# Designing a minibinder against a Streptomyces TOPRIM domain

The target was an OLD protein-like TOPRIM domain-containing protein from Streptomyces, possibly a single domain of it.

Target sequence: MLARRSILVEGPSDELVIQRAHMDTRGGTLPVENGIDIINVRGLSFKRFLDIAQLLPQNLVAVVTDNDGKDASDVKQRYASYTAHPNITVHVGEDATFKTLEPQLFKVNDRATMNAALGQSFTSDDDLLDYMKKHKTDCALAIFQSDQAINMPEYIKEAVDAVS

Starting minibinder, 72 residues: QSFEEALREFKELAEELEKKNDDGDFDDDDDEEAFFFFRIMLRFLERPSDTESSYKVLLILIKELKEFLEKR

Structure prediction before any mutation:
Amino acid sequence: MLARRSILVEGPSDELVIQRAHMDTRGGTLPVENGIDIINVRGLSFKRFLDIAQLLPQNLVAVVTDNDGKDASDVKQRYASYTAHPNITVHVGEDATFKTLEPQLFKVNDRATMNAALGQSFTSDDDLLDYMKKHKTDCALAIFQSDQAINMPEYIKEAVDAVS
Amino acid sequence: QSFEEALREFKELAEELEKKNDDGDFDDDDDEEAFFFFRIMLRFLERPSDTESSYKVLLILIKELKEFLEKR
Repeated sequence: MLARRSILVEGPSDELVIQRAHMDTRGGTLPVENGIDIINVRGLSFKRFLDIAQLLPQNLVAVVTDNDGKDASDVKQRYASYTAHPNITVHVGEDATFKTLEPQLFKVNDRATMNAALGQSFTSDDDLLDYMKKHKTDCALAIFQSDQAINMPEYIKEAVDAVS
Repeated sequence: QSFEEALREFKELAEELEKKNDDGDFDDDDDEEAFFFFRIMLRFLERPSDTESSYKVLLILIKELKEFLEKR
């Protein structure tokens, strides 16, 4: 049995999407079945957890965070003292024009796929994205439960791989 | 103090934390975040992969949890 590993996220939508990303690449298993905890930090900073994680070198920890309109390398630089520890990685959505999870997901999936996954029939990309931003958790749950083949952004897949 | 004694002490403090939460003693967002953090830490430290590193972390967390509880 491997040591416990974790993926730190900022919200329930991130949590659900990462659960699905793990299932897609790990034979339908949930992260907990593979010894991976998904931890929604719930308003605490990632650094609160990383202060402890750097002291536990046998426990892999990946952070998944938005770029929020900033260069991903600048966002990663905020955690440079932590990622100096080989057990800690930080994964940031690339391309600052795609600021959060929802546009990142839509960037890698066409409208037909997203409509089918969400049970919707939007004819406008902007309307679909607005819906996703307003209904984040419901959309993440629908994606988690969907039978559609859904492409995951690279930073999400990299985080799952980093703790596997 | 041994690792097992430290773990027992941390568990006892975590039980005190749960009791105070059940009694409604935590009344703002900062208290709820602290409660959540220590519960997560207990989960990781009950099944340590490295006893020496985990012992150092336990001592840190015991001190922090005692300080948190004393304020309440």

The target's site comprised helical residues Arg48, Phe49, Ile52 and Leu55, strand residues Asp37, Ile39 and Asn40, and loops around Arg4, Arg42 to Leu44, and Leu56 to Asn59. All structures and binding effects were predicted from computer models, not measured. Substitutions refer to the binder, and each design was compared with the template, the best design up to that point.

## The aromatic residues of helix 2

Against the target, F38W made for a much worse predicted binder. Both side chains only grazed target Arg48. Although binder Phe36 gained contact with target Val41, and binder Arg43 a salt bridge to target Asp37, the design was dropped. The contacts did not explain the loss.

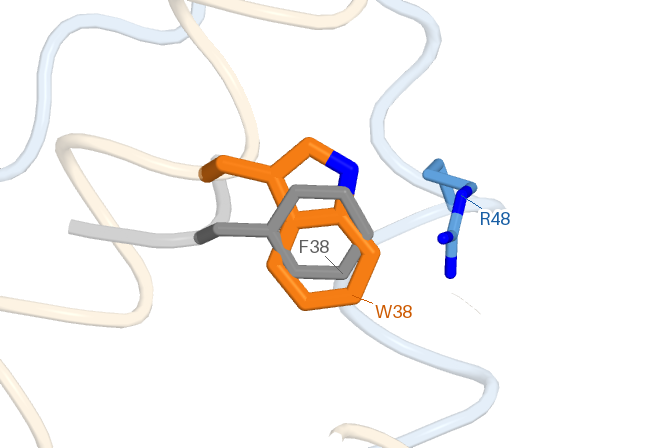
F38W beside target Arg48, with the old side chain gray, the new one orange and the target blue. These views use one predicted model apiece and draw its polar contacts as dashes; the discussion ignores those that don't recur across predictions.

F36Y was annotated as probably a better binder. Tyrosine kept the ring's contact with target Arg42 and added a hydrogen bond to the backbone of target Asn40, while binder Ile40 gained target Ile39. The hydroxyl plausibly supplied a polar anchor without sacrificing packing. This design became the template.

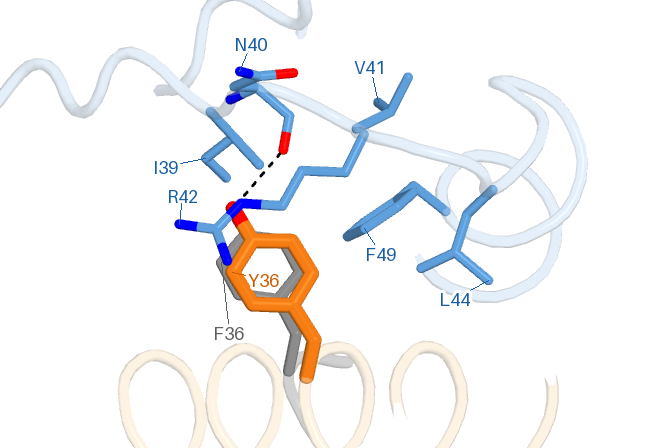
F36Y with target Ile39, Asn40, Arg42 and neighbors.

## Helix 3 and the adjoining face

The model's output for V57I was severely impaired binding. Binder Val57, in helix 3, had nestled against target Ile52, Leu55 and Leu56; with isoleucine, the binder could not be placed reliably. This hydrophobic patch may have had no room for another carbon.

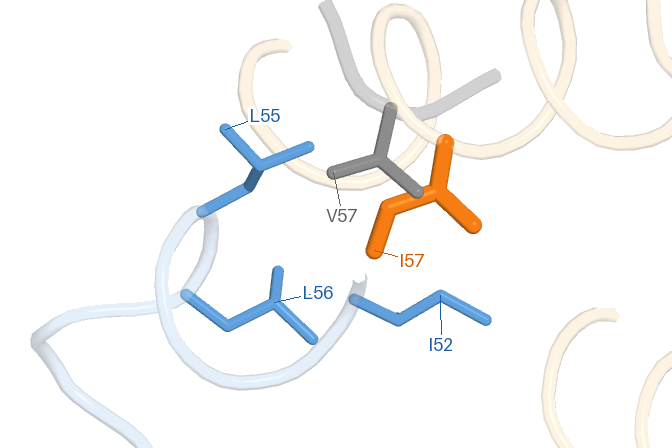
V57I with target Ile52, Leu55 and Leu56.

I40V/P48Q/I60K made for a worse predicted binder. Binder Val40 still met target Ile39 and Phe49, loop residue Gln48 gained a hydrogen bond to target Asn59, and position 60 traded a glancing contact with target Leu55 for one with Ile52. However, binder Glu33, Phe37 and Ser49 lost target Gly43, Leu44 and Ala3, respectively. No substitution could be singled out from this design alone.

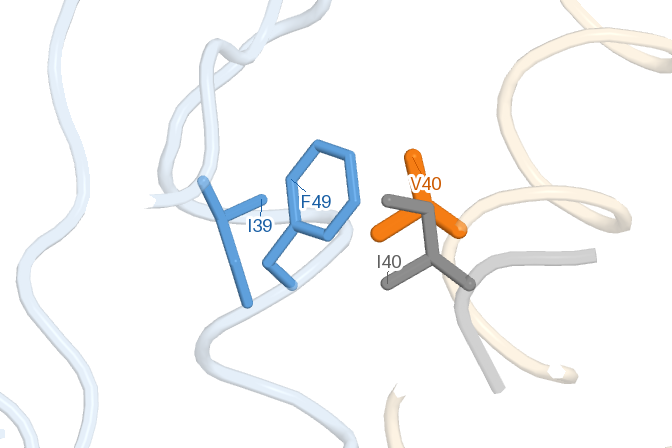
I40V with target Ile39 and Phe49.

E70A was probably a neutral change for binding. Neither residue at this position, near the end of helix 3, made lasting contact with the target, so the charge appeared dispensable. The template was unchanged.

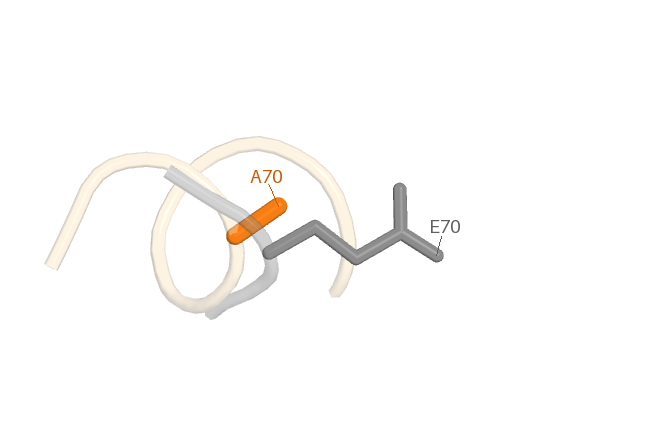
E70A, with no target residue near enough to be drawn.

## Around target Phe49 and Ile52

For M41I, the model returned greatly impaired binding. Binder Met41, in helix 2, had touched target Phe49 and Ile52, whereas isoleucine reached only Ile52. Methionine's long, flexible chain seemed to span a distance that a shorter, branched one could not.

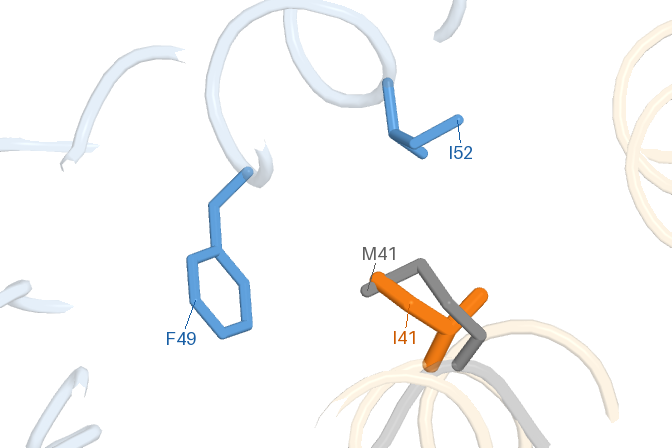
M41I with target Phe49 and Ile52.

A34N/M41T/K71S made for a much worse binder in the prediction. Binder Asn34 gained a hydrogen bond to target Arg48, but the salt bridge from binder Glu64 to that arginine disappeared, as did binder Glu33's contact with target Gly43. Thr41 lost both of methionine's partners, and position 71 remained out of contact. The result fitted a need for reach at 41, without isolating it.

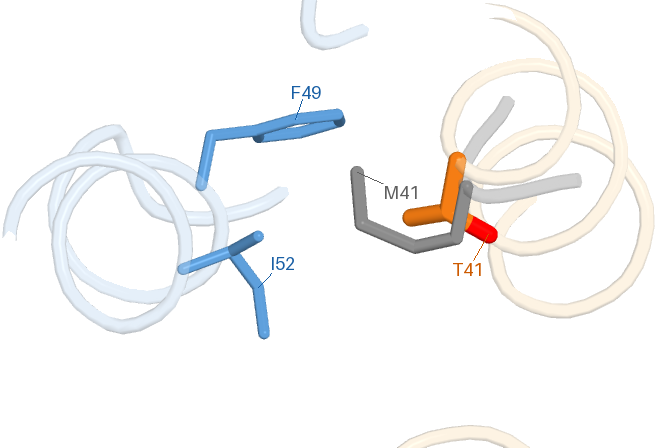
M41T with target Phe49 and Ile52.

## The binder loop facing target Asn59

P48Q alone was annotated as probably a worse binder. Glutamine again hydrogen-bonded to target Asn59, where proline had made no lasting contact. Binder Tyr36 and Phe44 gained packing, but binder Glu33, Phe37 and Ile40 lost target Gly43, Phe49 and Ile39, respectively. Proline's rigidity may have helped seat helix 2, and its removal could account for the earlier decline with I40V/P48Q/I60K.

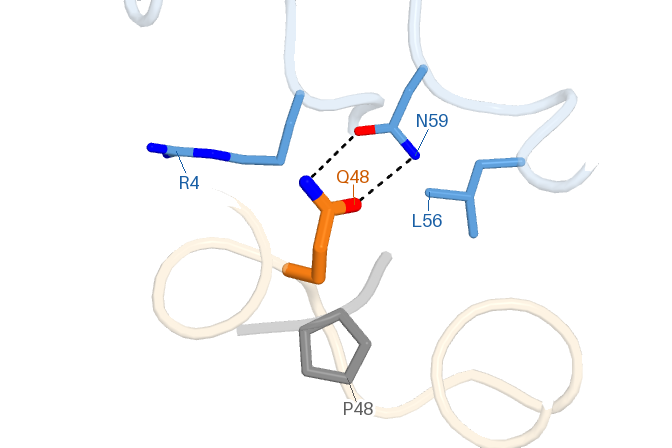
P48Q with target Arg4, Leu56 and Asn59.

## Along target Asn40 to Leu44

The model's output for Y36R/F38Y/I40L was strongly impaired binding. Binder Arg36 hydrogen-bonded to the backbone of target Arg42, but gave up tyrosine's packing and its bond to Asn40. Binder Tyr38 merely brushed target Arg48, and Leu40 kept target Ile39 but lost Phe49. Binder Phe37 also lost target Leu44 and Phe49. The thinner hydrophobic contact was a plausible cause, though no single substitution could be blamed.

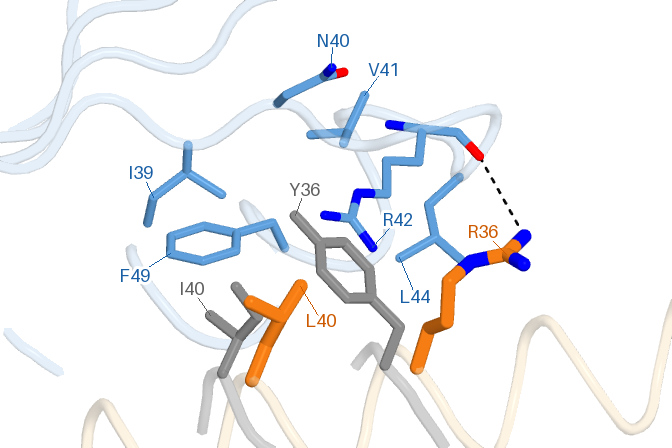
Y36R and I40L with target Ile39, Asn40, Arg42 and Phe49.

Against the target, Y36D made for a much worse predicted binder. Aspartate lost the bond to target Asn40 and only skimmed Arg42 and Leu44. Binder Arg43 and Phe44 found new contacts, but binder Ser49 let go of target Ala3 and Asn59. A negative charge near an arginine apparently could not replace the ring's reach and surface.

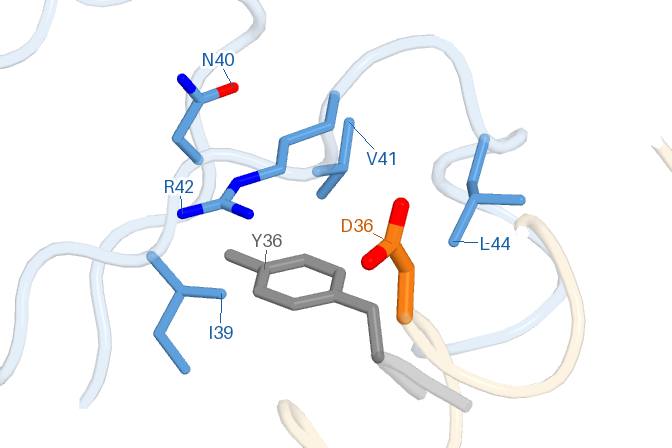
Y36D with target Asn40, Arg42 and Leu44.

Y36P was probably a far worse binder. Proline kept none of tyrosine's contacts, and binder Glu33 lost target Gly43. Lacking a backbone amide hydrogen, proline may also have distorted helix 2.

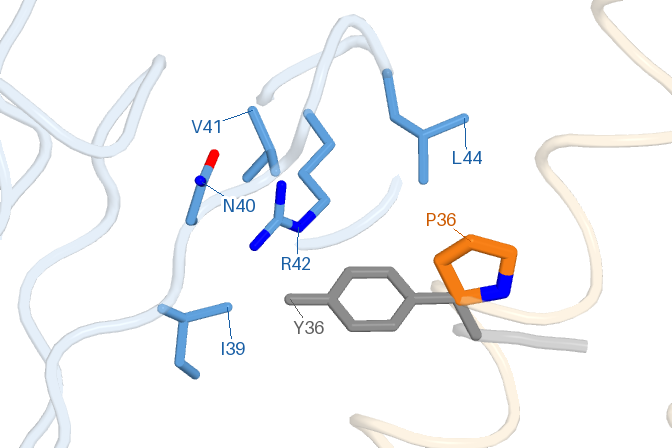
Y36P with target Asn40, Arg42 and neighbors.

For E33R/S53E/I60T, the model returned greatly impaired binding. Binder Arg33 kept target Leu44 but lost Gly43, while the already faint contacts of positions 53 and 60 dwindled. Binder Arg43 gained a salt bridge to target Asp37, but binder Ser49 lost target Ala3 and Asn59, and binder Val57 lost target Ile52. These scattered changes suggested a shifted binder, with no one substitution identifiable as the cause.

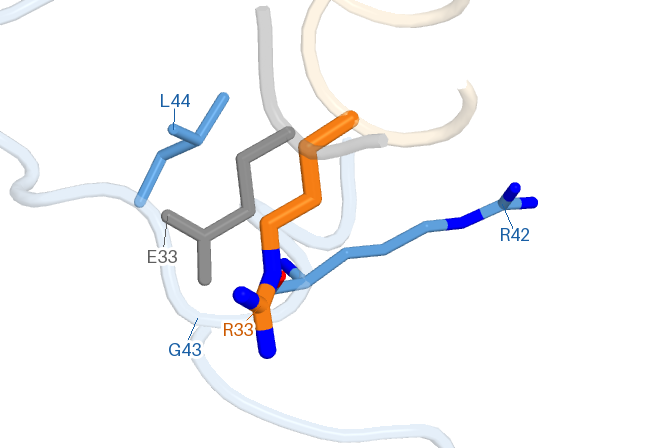
E33R with target Arg42, Gly43 and Leu44.

## The two ends of helix 2

F44I made for a better predicted binder and became the template. Binder Phe44 had rested on target Ile39, whereas isoleucine only lightly touched Ile39 and Leu56. The contacts did not explain the gain, though a smaller hydrophobic group may have eased crowding.

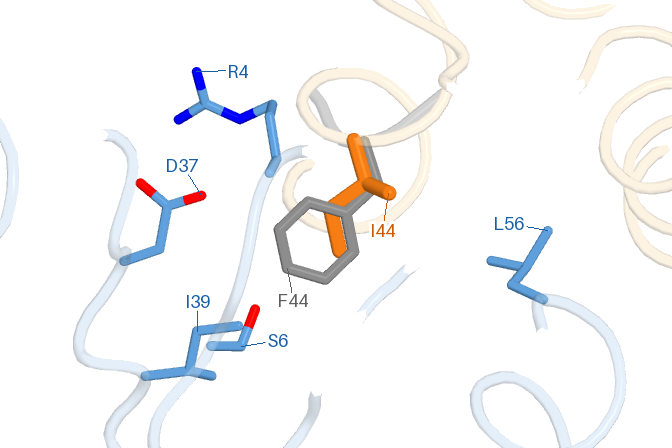
F44I with target Arg4, Asp37, Ile39 and Leu56.

N21I/E32R/E33D was annotated as probably a better binder, and all three substitutions were carried forward. Binder Asp33 lay against target Gly43 and Leu44, just as glutamate had. Positions 21, in helix 1, and 32, in helix 2, made no lasting target contact before or after. The contacts offered no reason for the improvement.

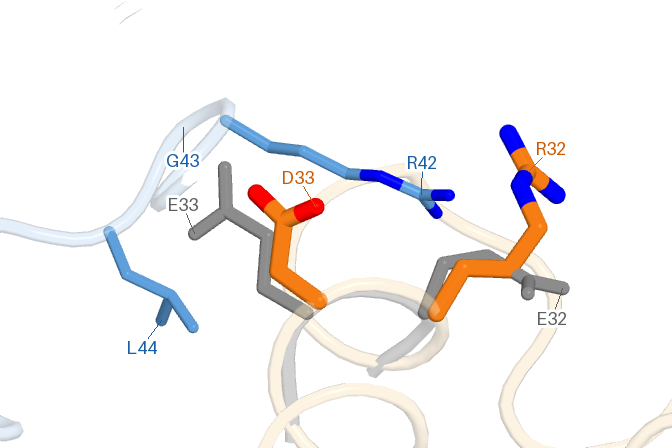
E33D and E32R with target Arg42, Gly43 and Leu44.

The model's output for F37D/R43Q/S49L was severely impaired binding, with no reliable placement of the binder. In the template, binder Phe37 had covered target Leu44, Arg48 and Phe49, binder Arg43 had sat near the like-charged target Arg4, and binder Ser49 had touched target Ala3 and hydrogen-bonded to Asn59. Putting a charge on the largely hydrophobic patch under Phe37 was a likely penalty, but was not tested alone.

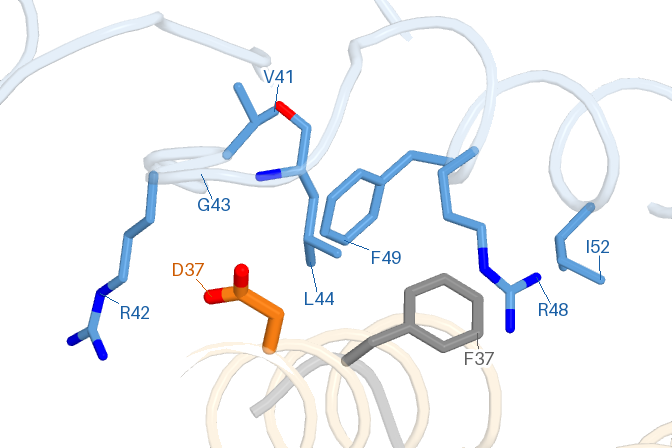
F37D, overlaid on the template's pose, with target Leu44, Arg48 and Phe49.

Against the target, D33E made for an essentially unchanged predicted binder, and the template kept Asp33. Both acids contacted target Gly43 and Leu44. This reversion suggested that the earlier gain came from N21I, E32R or both, perhaps through the binder's own fold.

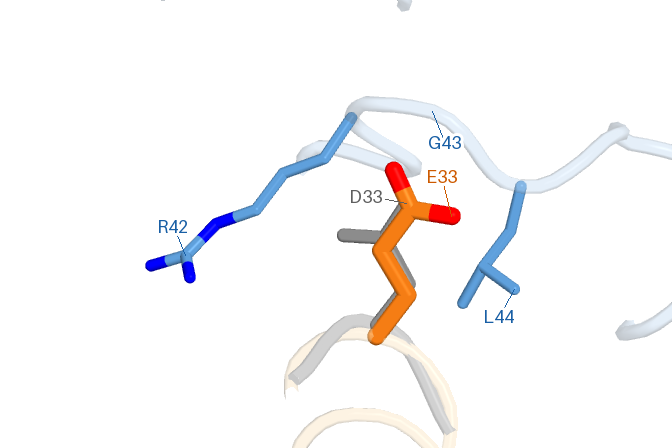
D33E with target Arg42, Gly43 and Leu44.

## What the predictions favored

The best design carried N21I/E32R/E33D/F36Y/F44I. It was predicted to bind far better than the starting design, with a confidently modelled interface.

Final sequence: QSFEEALREFKELAEELEKKIDDGDFDDDDDRDAFYFFRIMLRILERPSDTESSYKVLLILIKELKEFLEKR

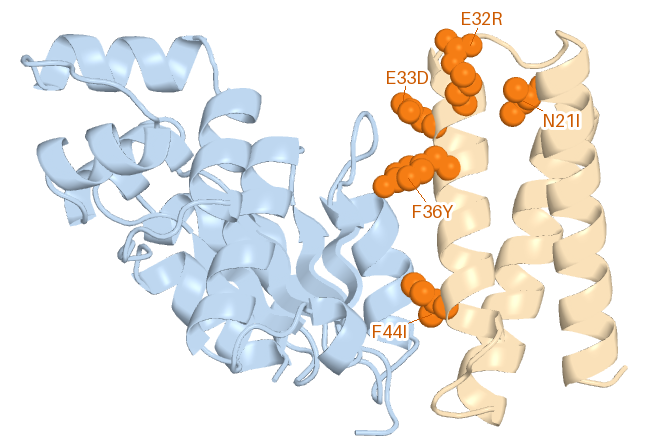
The final complex, with the target pale blue, the binder pale orange and side chains differing from the start as orange spheres.

The predictions favored a closely fitted hydrophobic face: binder Phe37, Ile40 and Met41 around target Phe49, and the small Val57 against target Ile52, Leu55 and Leu56. Position 36 did best as tyrosine, pairing a ring on target Arg42 with a hydrogen bond to the Asn40 backbone. Isoleucine was preferred to phenylalanine at 44, and either acid served at 33. Binder Ser49 and Glu64 supplied polar links to target Asn59 and Arg48, though neither was varied alone.

The predictions argued against a short, branched side chain at 41, extra bulk at 38 or 57, removing the ring at 36, and exchanging the loop's Pro48 for glutamine. New hydrogen bonds or salt bridges did not rescue designs that lost established packing.